How does a protein grip a surface where charged side chains, exposed loop backbone and greasy helical faces lie side by side? Each calls for different chemistry, and a binder must supply it all in one pose. That is the problem at this site on the LpdD-like chaperone-like domain-containing protein from Saccharibacillus. All structures and binding effects here are computed, not measured at the bench.

Target: MARTYTYHSDAAQKEIVVERRDVGRDTLLIVTGGAAHIGAVSTAYMERGEVRVQTCVVPGHREQVLSEPAARRAARLLRRTVTVAMGIHYDGLTRAQIDEISAVVQRKIGERLEEPKN

Starting nanobody: QVQLVESGGGLVQAGGSLRLSCAVSGRTFSDYDVGWFRQAPGKEREFVATIDVKYGVTLYADSVKGRFTISRDTAKNMVFLQMNSLKIEDTALYYCAVAQHYIGGRLSDPNAYDYWGQGTQVTVSS

Co-folded model of the target and the binder:
């Protein structure tokens, strides 16, 4: 019997985690929630004043809906290459819960981008 | 609003082939997935296949892997399901569906899909 992961709004602040790790001058963001995994990885970088993004999507997953805009925003803000690896899974999500998860992810990514390193 | 129209269903003998089409119109995001589901009388809706329209990444149910192929024509906003080596067990009403907002789960889950078509009947006879 497979384990189920049920979403609770009060748990989202604790279960959705954004880890920031420097890779030299560049940044790796790892975003997980619920049953942690990797559903999509987006890498953004600056090229001639524009942000370019490349994404790898794991079959059956849609985390790129969040990882692409997050990587693009982060690369623009930091003026460095940023990779966002994202894996969020909960069972039986409603539309309202999906919207809430999306908002929490975006907010927590923003908070990690504003935190000084060192 | 997104509208979906399935076509290509019909009656076919076991071992035969059919090609289903799903025309997607209305306001879509640039990154959406199209899935095919089927429902036989008295059974729950069952995942068949899904494709990420932007990246072309596919997933198949084990019961159809190797027999069915999902594909897309992004210029025409069409998604196709080529069904080969059809079995009596494939008899069902086939639905296409679009996922635009979903994250946090799997595209094999019908709850992932925001919009659904009306369905096209596939009947496989012996």
């Amino acid at each position: 019997m497979a384990r189920t992961y049920t979403y609770h709004s009060d748990a989202a602040q604790k279960e959705i985690v954004v880890e920031r790790r420097d890779v030299g001058r560049d940044t790796l963001l790892i975003v997980t929630g619920g049953a942690a995994h990797i559903g999509a990885v987006s890498t953004a970088y600056m090229e001639r004043g524009e942000v370019r993004v490349q994404t790898c999507v794991v079959p059956g997953h849609r985390e790129q809906v969040l990882s692409e805009p997050a990587a693009r925003r982060a690369a623009r803000l930091l003026r460095r290459t940023v990779t966002v690896a994202m894996g969020i899974h909960y069972d039986g999500l409603t539309r309202a819960q999906i919207d809430e998860i999306s908002a929490v992810v975006q907010r927590k990514i923003g908070e990690r981008l504003e935190e000084p390193k060192n | 609003q997104v509208q979906l129209v399935e076509s290509g269903g019909g009656l076919v003998q076991a071992g035969g082939s059919l090609r289903l089409s799903c025309a997607v119109s209305g306001r879509t995001f640039s990154d959406y997935d199209v899935g095919w589901f089927r429902q036989a009388p008295g059974k729950e809706r069952e995942f068949v296949a899904t494709i990420d329209v932007k990246y072309g990444v596919t997933l198949y149910a084990d019961s159809v892997k190797g027999r069915f192929t999902i594909s897309r024509d992004t210029a025409k906003n069409m998604v196709f399901l080529q069904m080969n080596s059809l079995k009596i067990e494939d008899t069902a009403l086939y639905y296409c569906a679009v996922a635009q907002h979903y994250i946090g789960g799997r595209l094999s889950d019908p709850n992932a899909y925001d919009y659904w078509g009306q369905g096209t009947q596939v009947t496989v006879s012996s």

Numbering runs sequentially along each chain, not by an antibody scheme. All three binding loops, CDR1 to CDR3, reach the target. Each round edits the working design, the best so far, which is initially this nanobody.

Problem: What happens when G105Y and L107Y put two aromatic rings into CDR3?

Solution: Predicted binding is far weaker, and the edits are dropped. Originally, binder Gly105 skims the surface, while Leu107 rests against target Gly60 and Arg62 and pairs backbones with Gly60. The variant cannot be placed reliably, so crowding by either ring is only a guess.

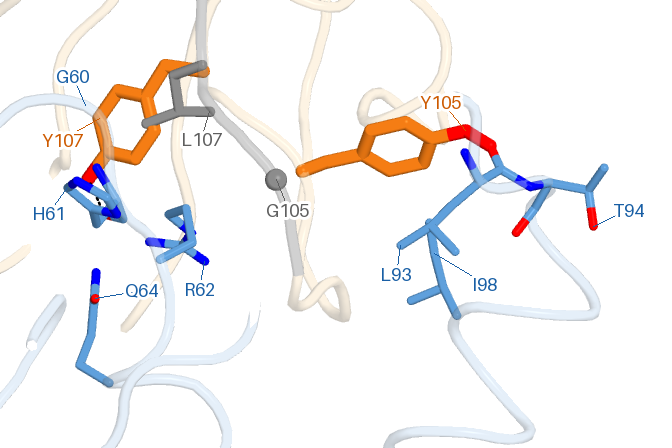
G105Y and L107Y, with old side chains gray, new ones orange and target residues blue, including Gly60, His61 and Arg62. Here and below, any dashes link polar atoms that lie close in one sampled model; the text goes by what most predictions agree on, which may be fewer bonds.

Problem: Does Q100I, trading an amide for a hydrocarbon in CDR3, matter?

Solution: Predicted binding is about the same, so Gln100 stays. Both residues hydrogen-bond to target Arg62 through their backbone, which probably makes the side chain secondary.

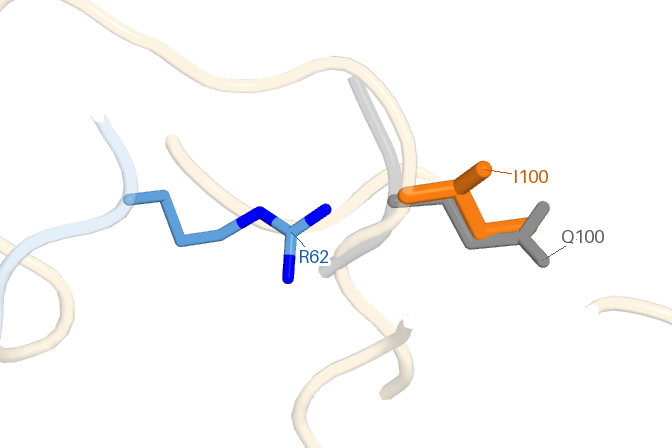
Q100I beside target Arg62.

Problem: How does CDR2 take the larger side chains of D52E and L59Y?

Solution: The pair makes predicted binding far weaker and is discarded. Beforehand, binder Asp52 hydrogen-bonds to target Gln64, and Leu59 grazes target Pro59 and Gly60. No dependable pose emerges afterward, leaving the cause open.

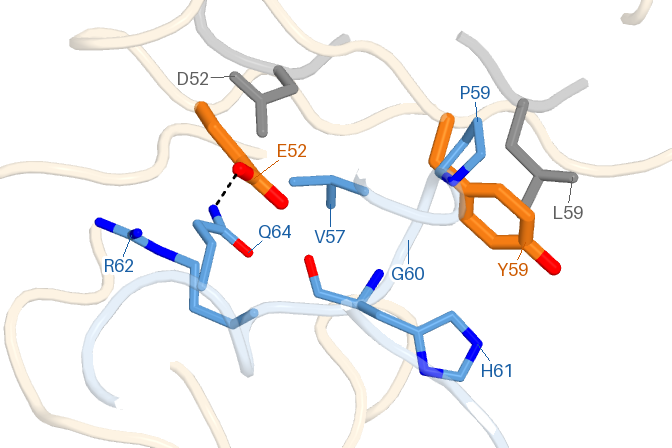
D52E and L59Y near target Pro59, Gly60 and Gln64.

Problem: What if L107V shortens a CDR3 side chain?

Solution: Predicted binding hardly moves, and Leu107 remains. Valine keeps the backbone bond to target Gly60 and the packing against Gly60 and Arg62, so a smaller aliphatic group seems adequate. Binder Gly104 gains a backbone bond to target His89 without evident benefit.

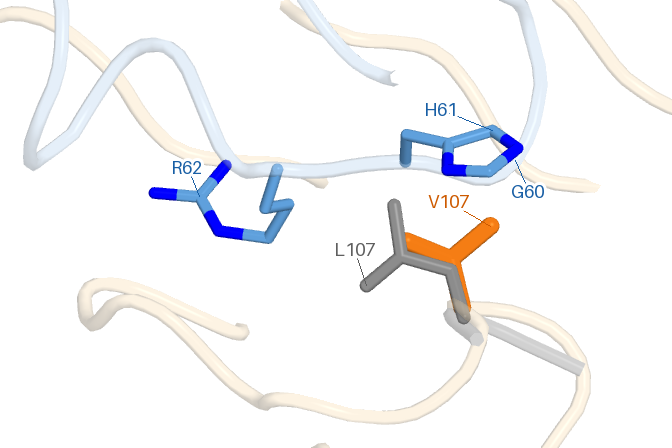
L107V with target Gly60, His61 and Arg62.

Problem: Suppose A99E and G104H bring an acid and an imidazole into CDR3. What follows?

Solution: Far weaker predicted binding follows, and neither is kept. In the working design, Ala99 and Gly104 use their backbones to bond with target Arg62 and Tyr90, respectively. Either edit might disturb that arrangement, but the variant's placement is too uncertain to tell.

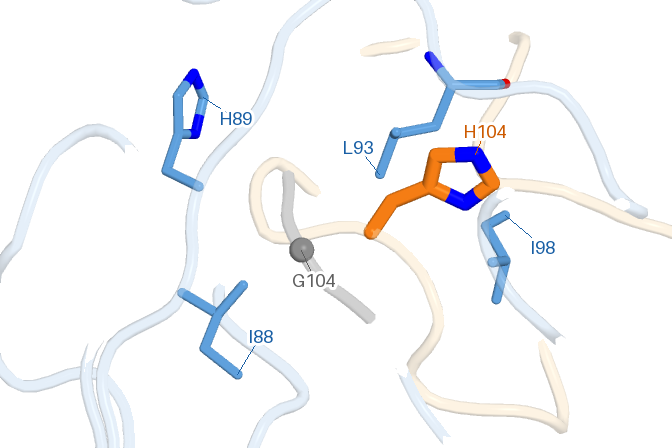
G104H, laid onto the earlier design's pose, near target Ile88, His89, Leu93 and Ile98.

Problem: What comes of Y55R in CDR2 together with H101F in CDR3?

Solution: Predicted binding is stronger, and this becomes the working design. Like the tyrosine, binder Arg55 lies against target Thr55 and Val57, but it turns a hydrogen bond with target Glu68 into a salt bridge. Binder Phe101 packs against target Arg95, which histidine only brushed. Charge pairing, added packing or both may outweigh the lost bond between binder Asp52 and target Gln64.

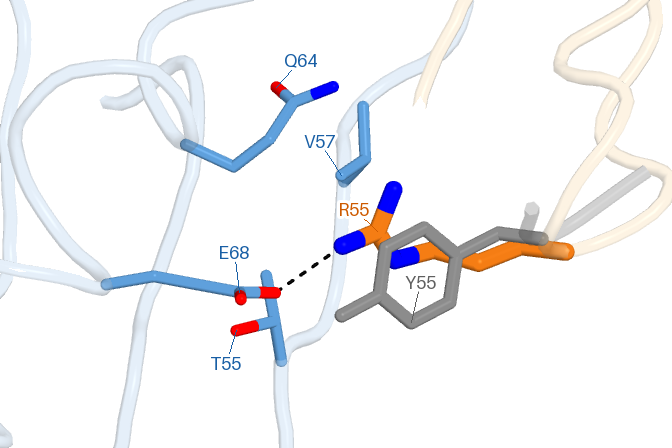
Y55R with target Thr55, Val57, Gln64 and Glu68.

Problem: What does D52E do to CDR2 on its own?

Solution: It leaves predicted binding level and is not retained. Either acid only grazes target Gln64. Binder Phe101 gains contacts with target Val65, Leu66 and Arg95, while binder Asp31 and Leu59 lose their holds on target Gln64 and Pro59. This points toward L59Y, or the combination, in the third round, although the background has since changed.

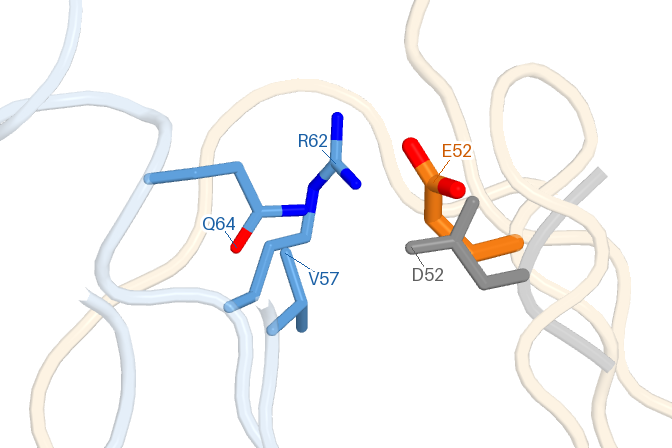
D52E near target Val57, Arg62 and Gln64.

Problem: How does the binder fare when L59G trims CDR2 and F101L trims CDR3?

Solution: Its predicted binding is weaker, so both edits go. Glycine gives up the packing of binder Leu59 on target Pro59. Binder Leu101 makes a backbone bond to target Arg62 but lacks the ring's packing on Arg95. Either loss of buried surface could be responsible.

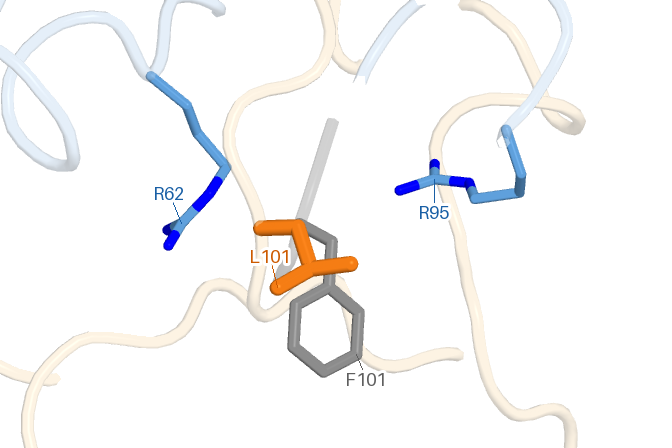
F101L with target Arg62 and Arg95.

Problem: What about T58D in CDR2, paired with G104P in CDR3?

Solution: Predicted binding is essentially unchanged, and the working design stands. Binder position 58 only skims target Pro59 either way. Proline preserves the backbone bond to target Tyr90 and adds packing on target Ile88, Leu93 and Ile98. Shifts elsewhere may cancel the gain: binder Tyr102 picks up target Val65 and Leu66, but binder Ile103 leaves Leu66 and binder Arg55 leaves target Thr55.

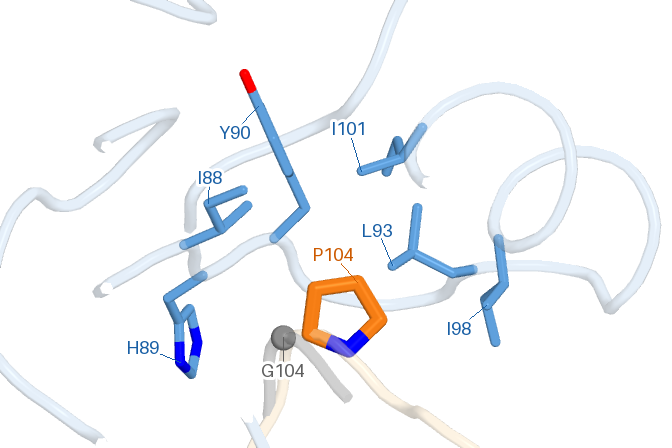
G104P among target Ile88, Tyr90, Leu93 and Ile98.

Problem: What results when D33T removes a CDR1 charge alongside L107V?

Solution: There is little change in predicted binding, and neither edit is adopted. Binder Asp33 packs and forms a salt bridge with target Arg62; threonine offers a hydrogen bond instead, and valine again keeps leucine's contacts. Bridges from binder Asp31 to target Arg62 and binder Asp114 to target Arg95 also vanish, suggesting that these ion pairs contribute little overall.

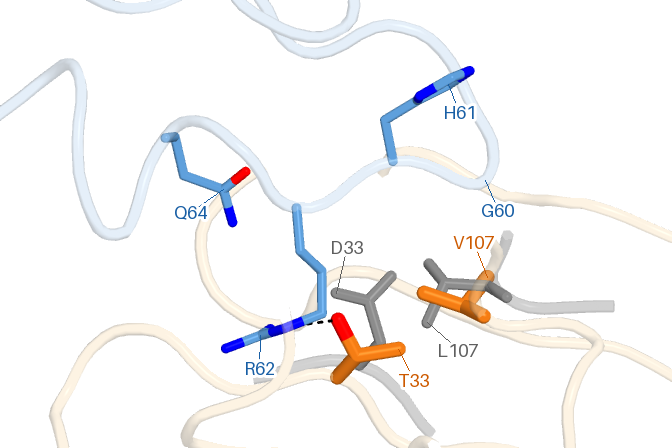
L107V and D33T near target Gly60, Arg62 and Gln64.

Problem: How do the neighboring CDR2 edits V57S and T58I play out?

Solution: Predicted binding comes out weaker, and they are set aside. Binder Val57 packs on target Pro59, whereas serine scarcely reaches it, and position 58 stays peripheral. Binder Leu59 also slips off that proline, whose nonpolar ring probably prefers hydrocarbon cover.

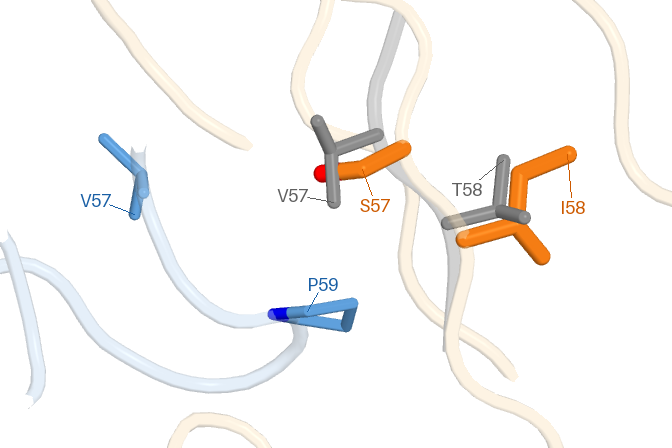
V57S and T58I beside target Val57 and Pro59.

Problem: What happens when G104Y replaces a CDR3 glycine with a phenol side chain?

Solution: The edit gives stronger predicted binding and joins the working design. The backbone bond to target Tyr90 survives, the ring settles against target Ile88, Leu93, Ile98 and Ile101, and a hydrogen bond forms with target Ser102. Tyrosine plausibly suits a greasy pocket with a polar rim, reaching further than proline did. Among other shifts, binder Asp31 loses both its bridge to target Arg62 and its closeness to the like-charged target Glu68.

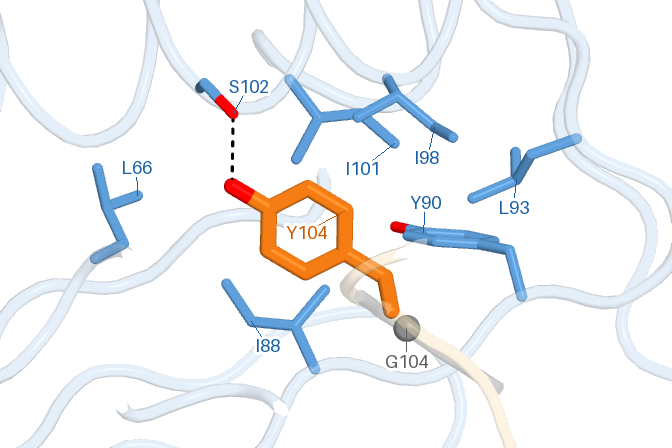
G104Y among target Ile88, Leu93, Ile98, Ile101 and Ser102.

Problem: Where do Y32D in CDR1 and L107I in CDR3 lead?

Solution: They lead to far weaker predicted binding and are rejected. Isoleucine keeps leucine's contacts, and binder position 32 merely grazes target Arg62 before and after. Binder Asp31 loses its bond to target Gln64, but the contacts do not explain so large a drop.

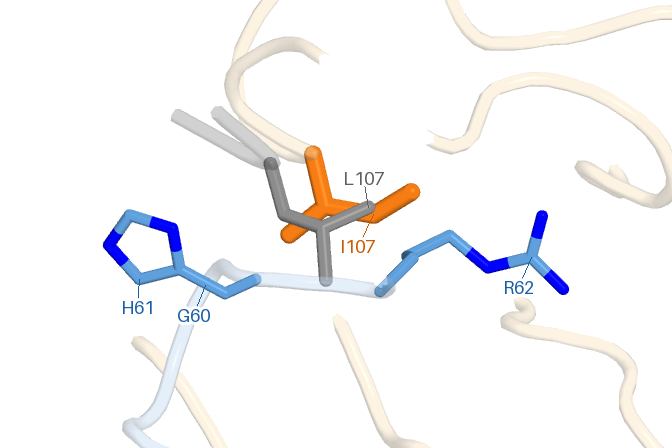
L107I with target Gly60, His61 and Arg62.

Problem: And if CDR1 takes Y32I while CDR2 takes D52H?

Solution: Predicted binding holds steady, and neither is carried forward. Binder Ile32 stays at the fringe of target Arg62, while His52 hydrogen-bonds to target Gln64, which the aspartate only brushes. Unless the effects offset each other, binder position 32 needs no aromatic ring.

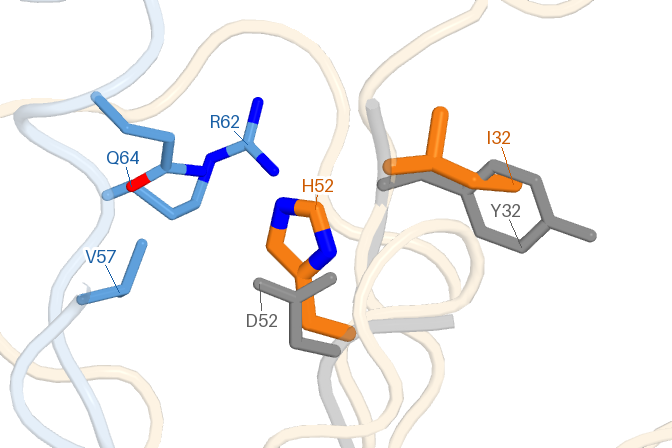
D52H and Y32I near target Val57, Arg62 and Gln64.

Problem: Does Q100I behave differently now that CDR3 has changed around it?

Solution: Predicted binding is again about the same, and Gln100 stays. The backbone bond to target Arg62 persists, and binder Tyr102 loses its packing on target Ile98 at no apparent cost.

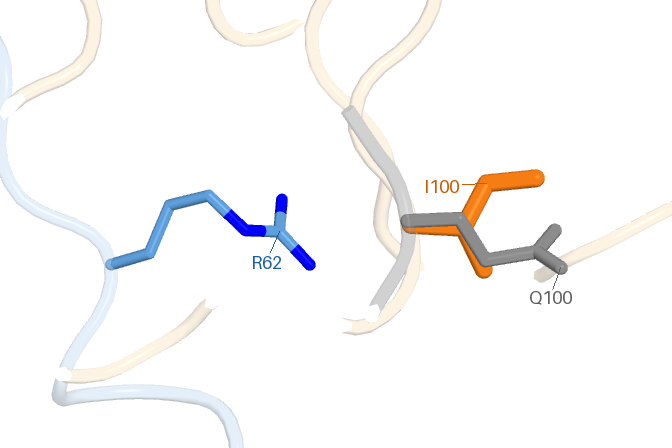
Q100I next to target Arg62.

Problem: What if Y104F removes a hydroxyl from CDR3 while L107K adds a charge?

Solution: Predicted binding is far weaker, so the working design stands. Phenylalanine keeps the pocket contacts and adds target Leu66, but cannot bond to target Ser102. Lysine retains leucine's contacts and adds packing and a hydrogen bond with target His61, while binder Leu59 leaves target Pro59. The missing hydroxyl or a positive charge near target Arg62 could be costly; this round cannot separate them.

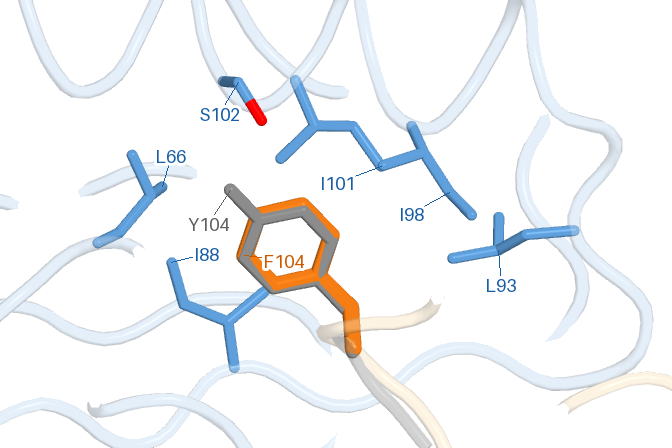
Y104F among target Leu66, Ile88, Leu93, Ile98, Ile101 and Ser102.

Problem: How does the binder respond to K54G in CDR2 and G105D in CDR3?

Solution: The result is far weaker predicted binding, and both are dropped. Removing binder Lys54 erases a salt bridge to target Glu68, and binder Asp31 loses its bond to target Gln64. Binder Asp105, like the glycine, only skims target Gly60 and His89. The lost bridge, an acid without a partner, or both may be to blame.

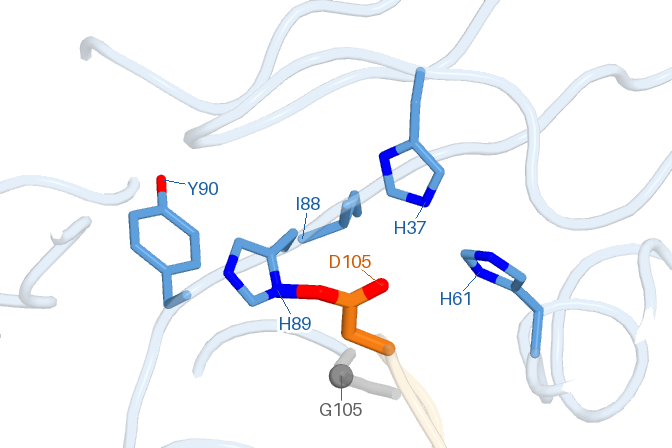
G105D near target His37, His61 and His89.

Problem: What do two amides, D52N in CDR2 and Y102Q in CDR3, bring?

Solution: Predicted binding is stronger, and both enter the working design. Binder Asn52 still only grazes target Gln64, and Gln102 keeps tyrosine's backbone bond to target Arg62 and its packing on target Ile98. Binder Tyr104 gains a backbone bond to target His89, while binder Arg55 leaves target Val57. These small shifts do not clearly explain the gain or assign it to either edit.

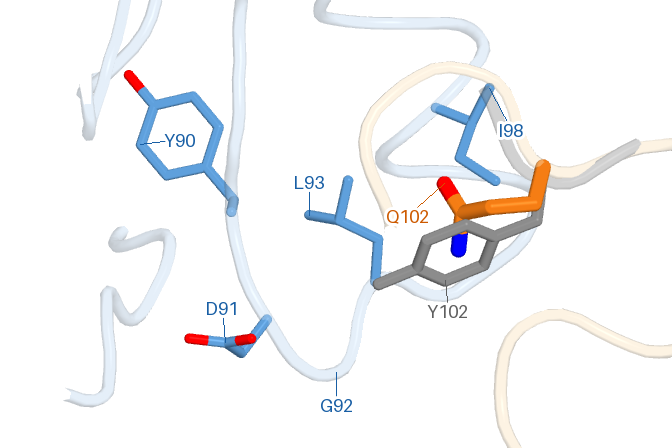
Y102Q near target Tyr90, Asp91, Leu93 and Ile98.

The best design overall carries D52N, Y55R, H101F, Y102Q and G104Y. Its interface is modelled with confidence, and its predicted binding is far stronger than the starting nanobody's.

Final nanobody: QVQLVESGGGLVQAGGSLRLSCAVSGRTFSDYDVGWFRQAPGKEREFVATINVKRGVTLYADSVKGRFTISRDTAKNMVFLQMNSLKIEDTALYYCAVAQFQIYGRLSDPNAYDYWGQGTQVTVSS

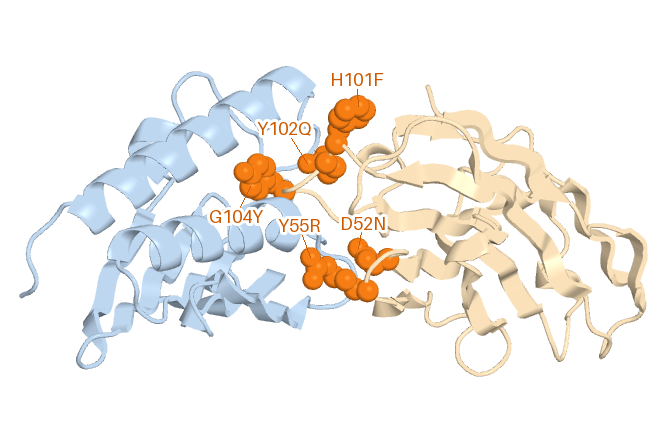
The whole final complex, with the target pale blue, the binder pale orange and side chains that differ from the start as orange spheres.

So what does this target want? The predictions most clearly favor tyrosine at binder position 104, filling the pocket of target Ile88, Leu93, Ile98 and Ile101 and bonding to Ser102. They also favor positive side chains at binder positions 54 and 55 facing target Glu68, aliphatic ones at 57 and 59 over target Pro59, and phenylalanine at 101 against target Arg95. These preferences, like those for amides at binder positions 52 and 102, rest on paired edits.

Beneath the side chains lies a network of backbone hydrogen bonds, from binder positions 31, 99, 100 and 102 to target Arg62, from 104 to target Tyr90, and from 107 to target Gly60. The predictions favor preserving it, with leucine or valine at binder position 107 and glycine at 105. They disfavor stripping the cover from target Pro59 and, though each was seen only in a pair, acids at binder positions 32, 99 or 105, tyrosine at 59, 105 or 107, and lysine at 107.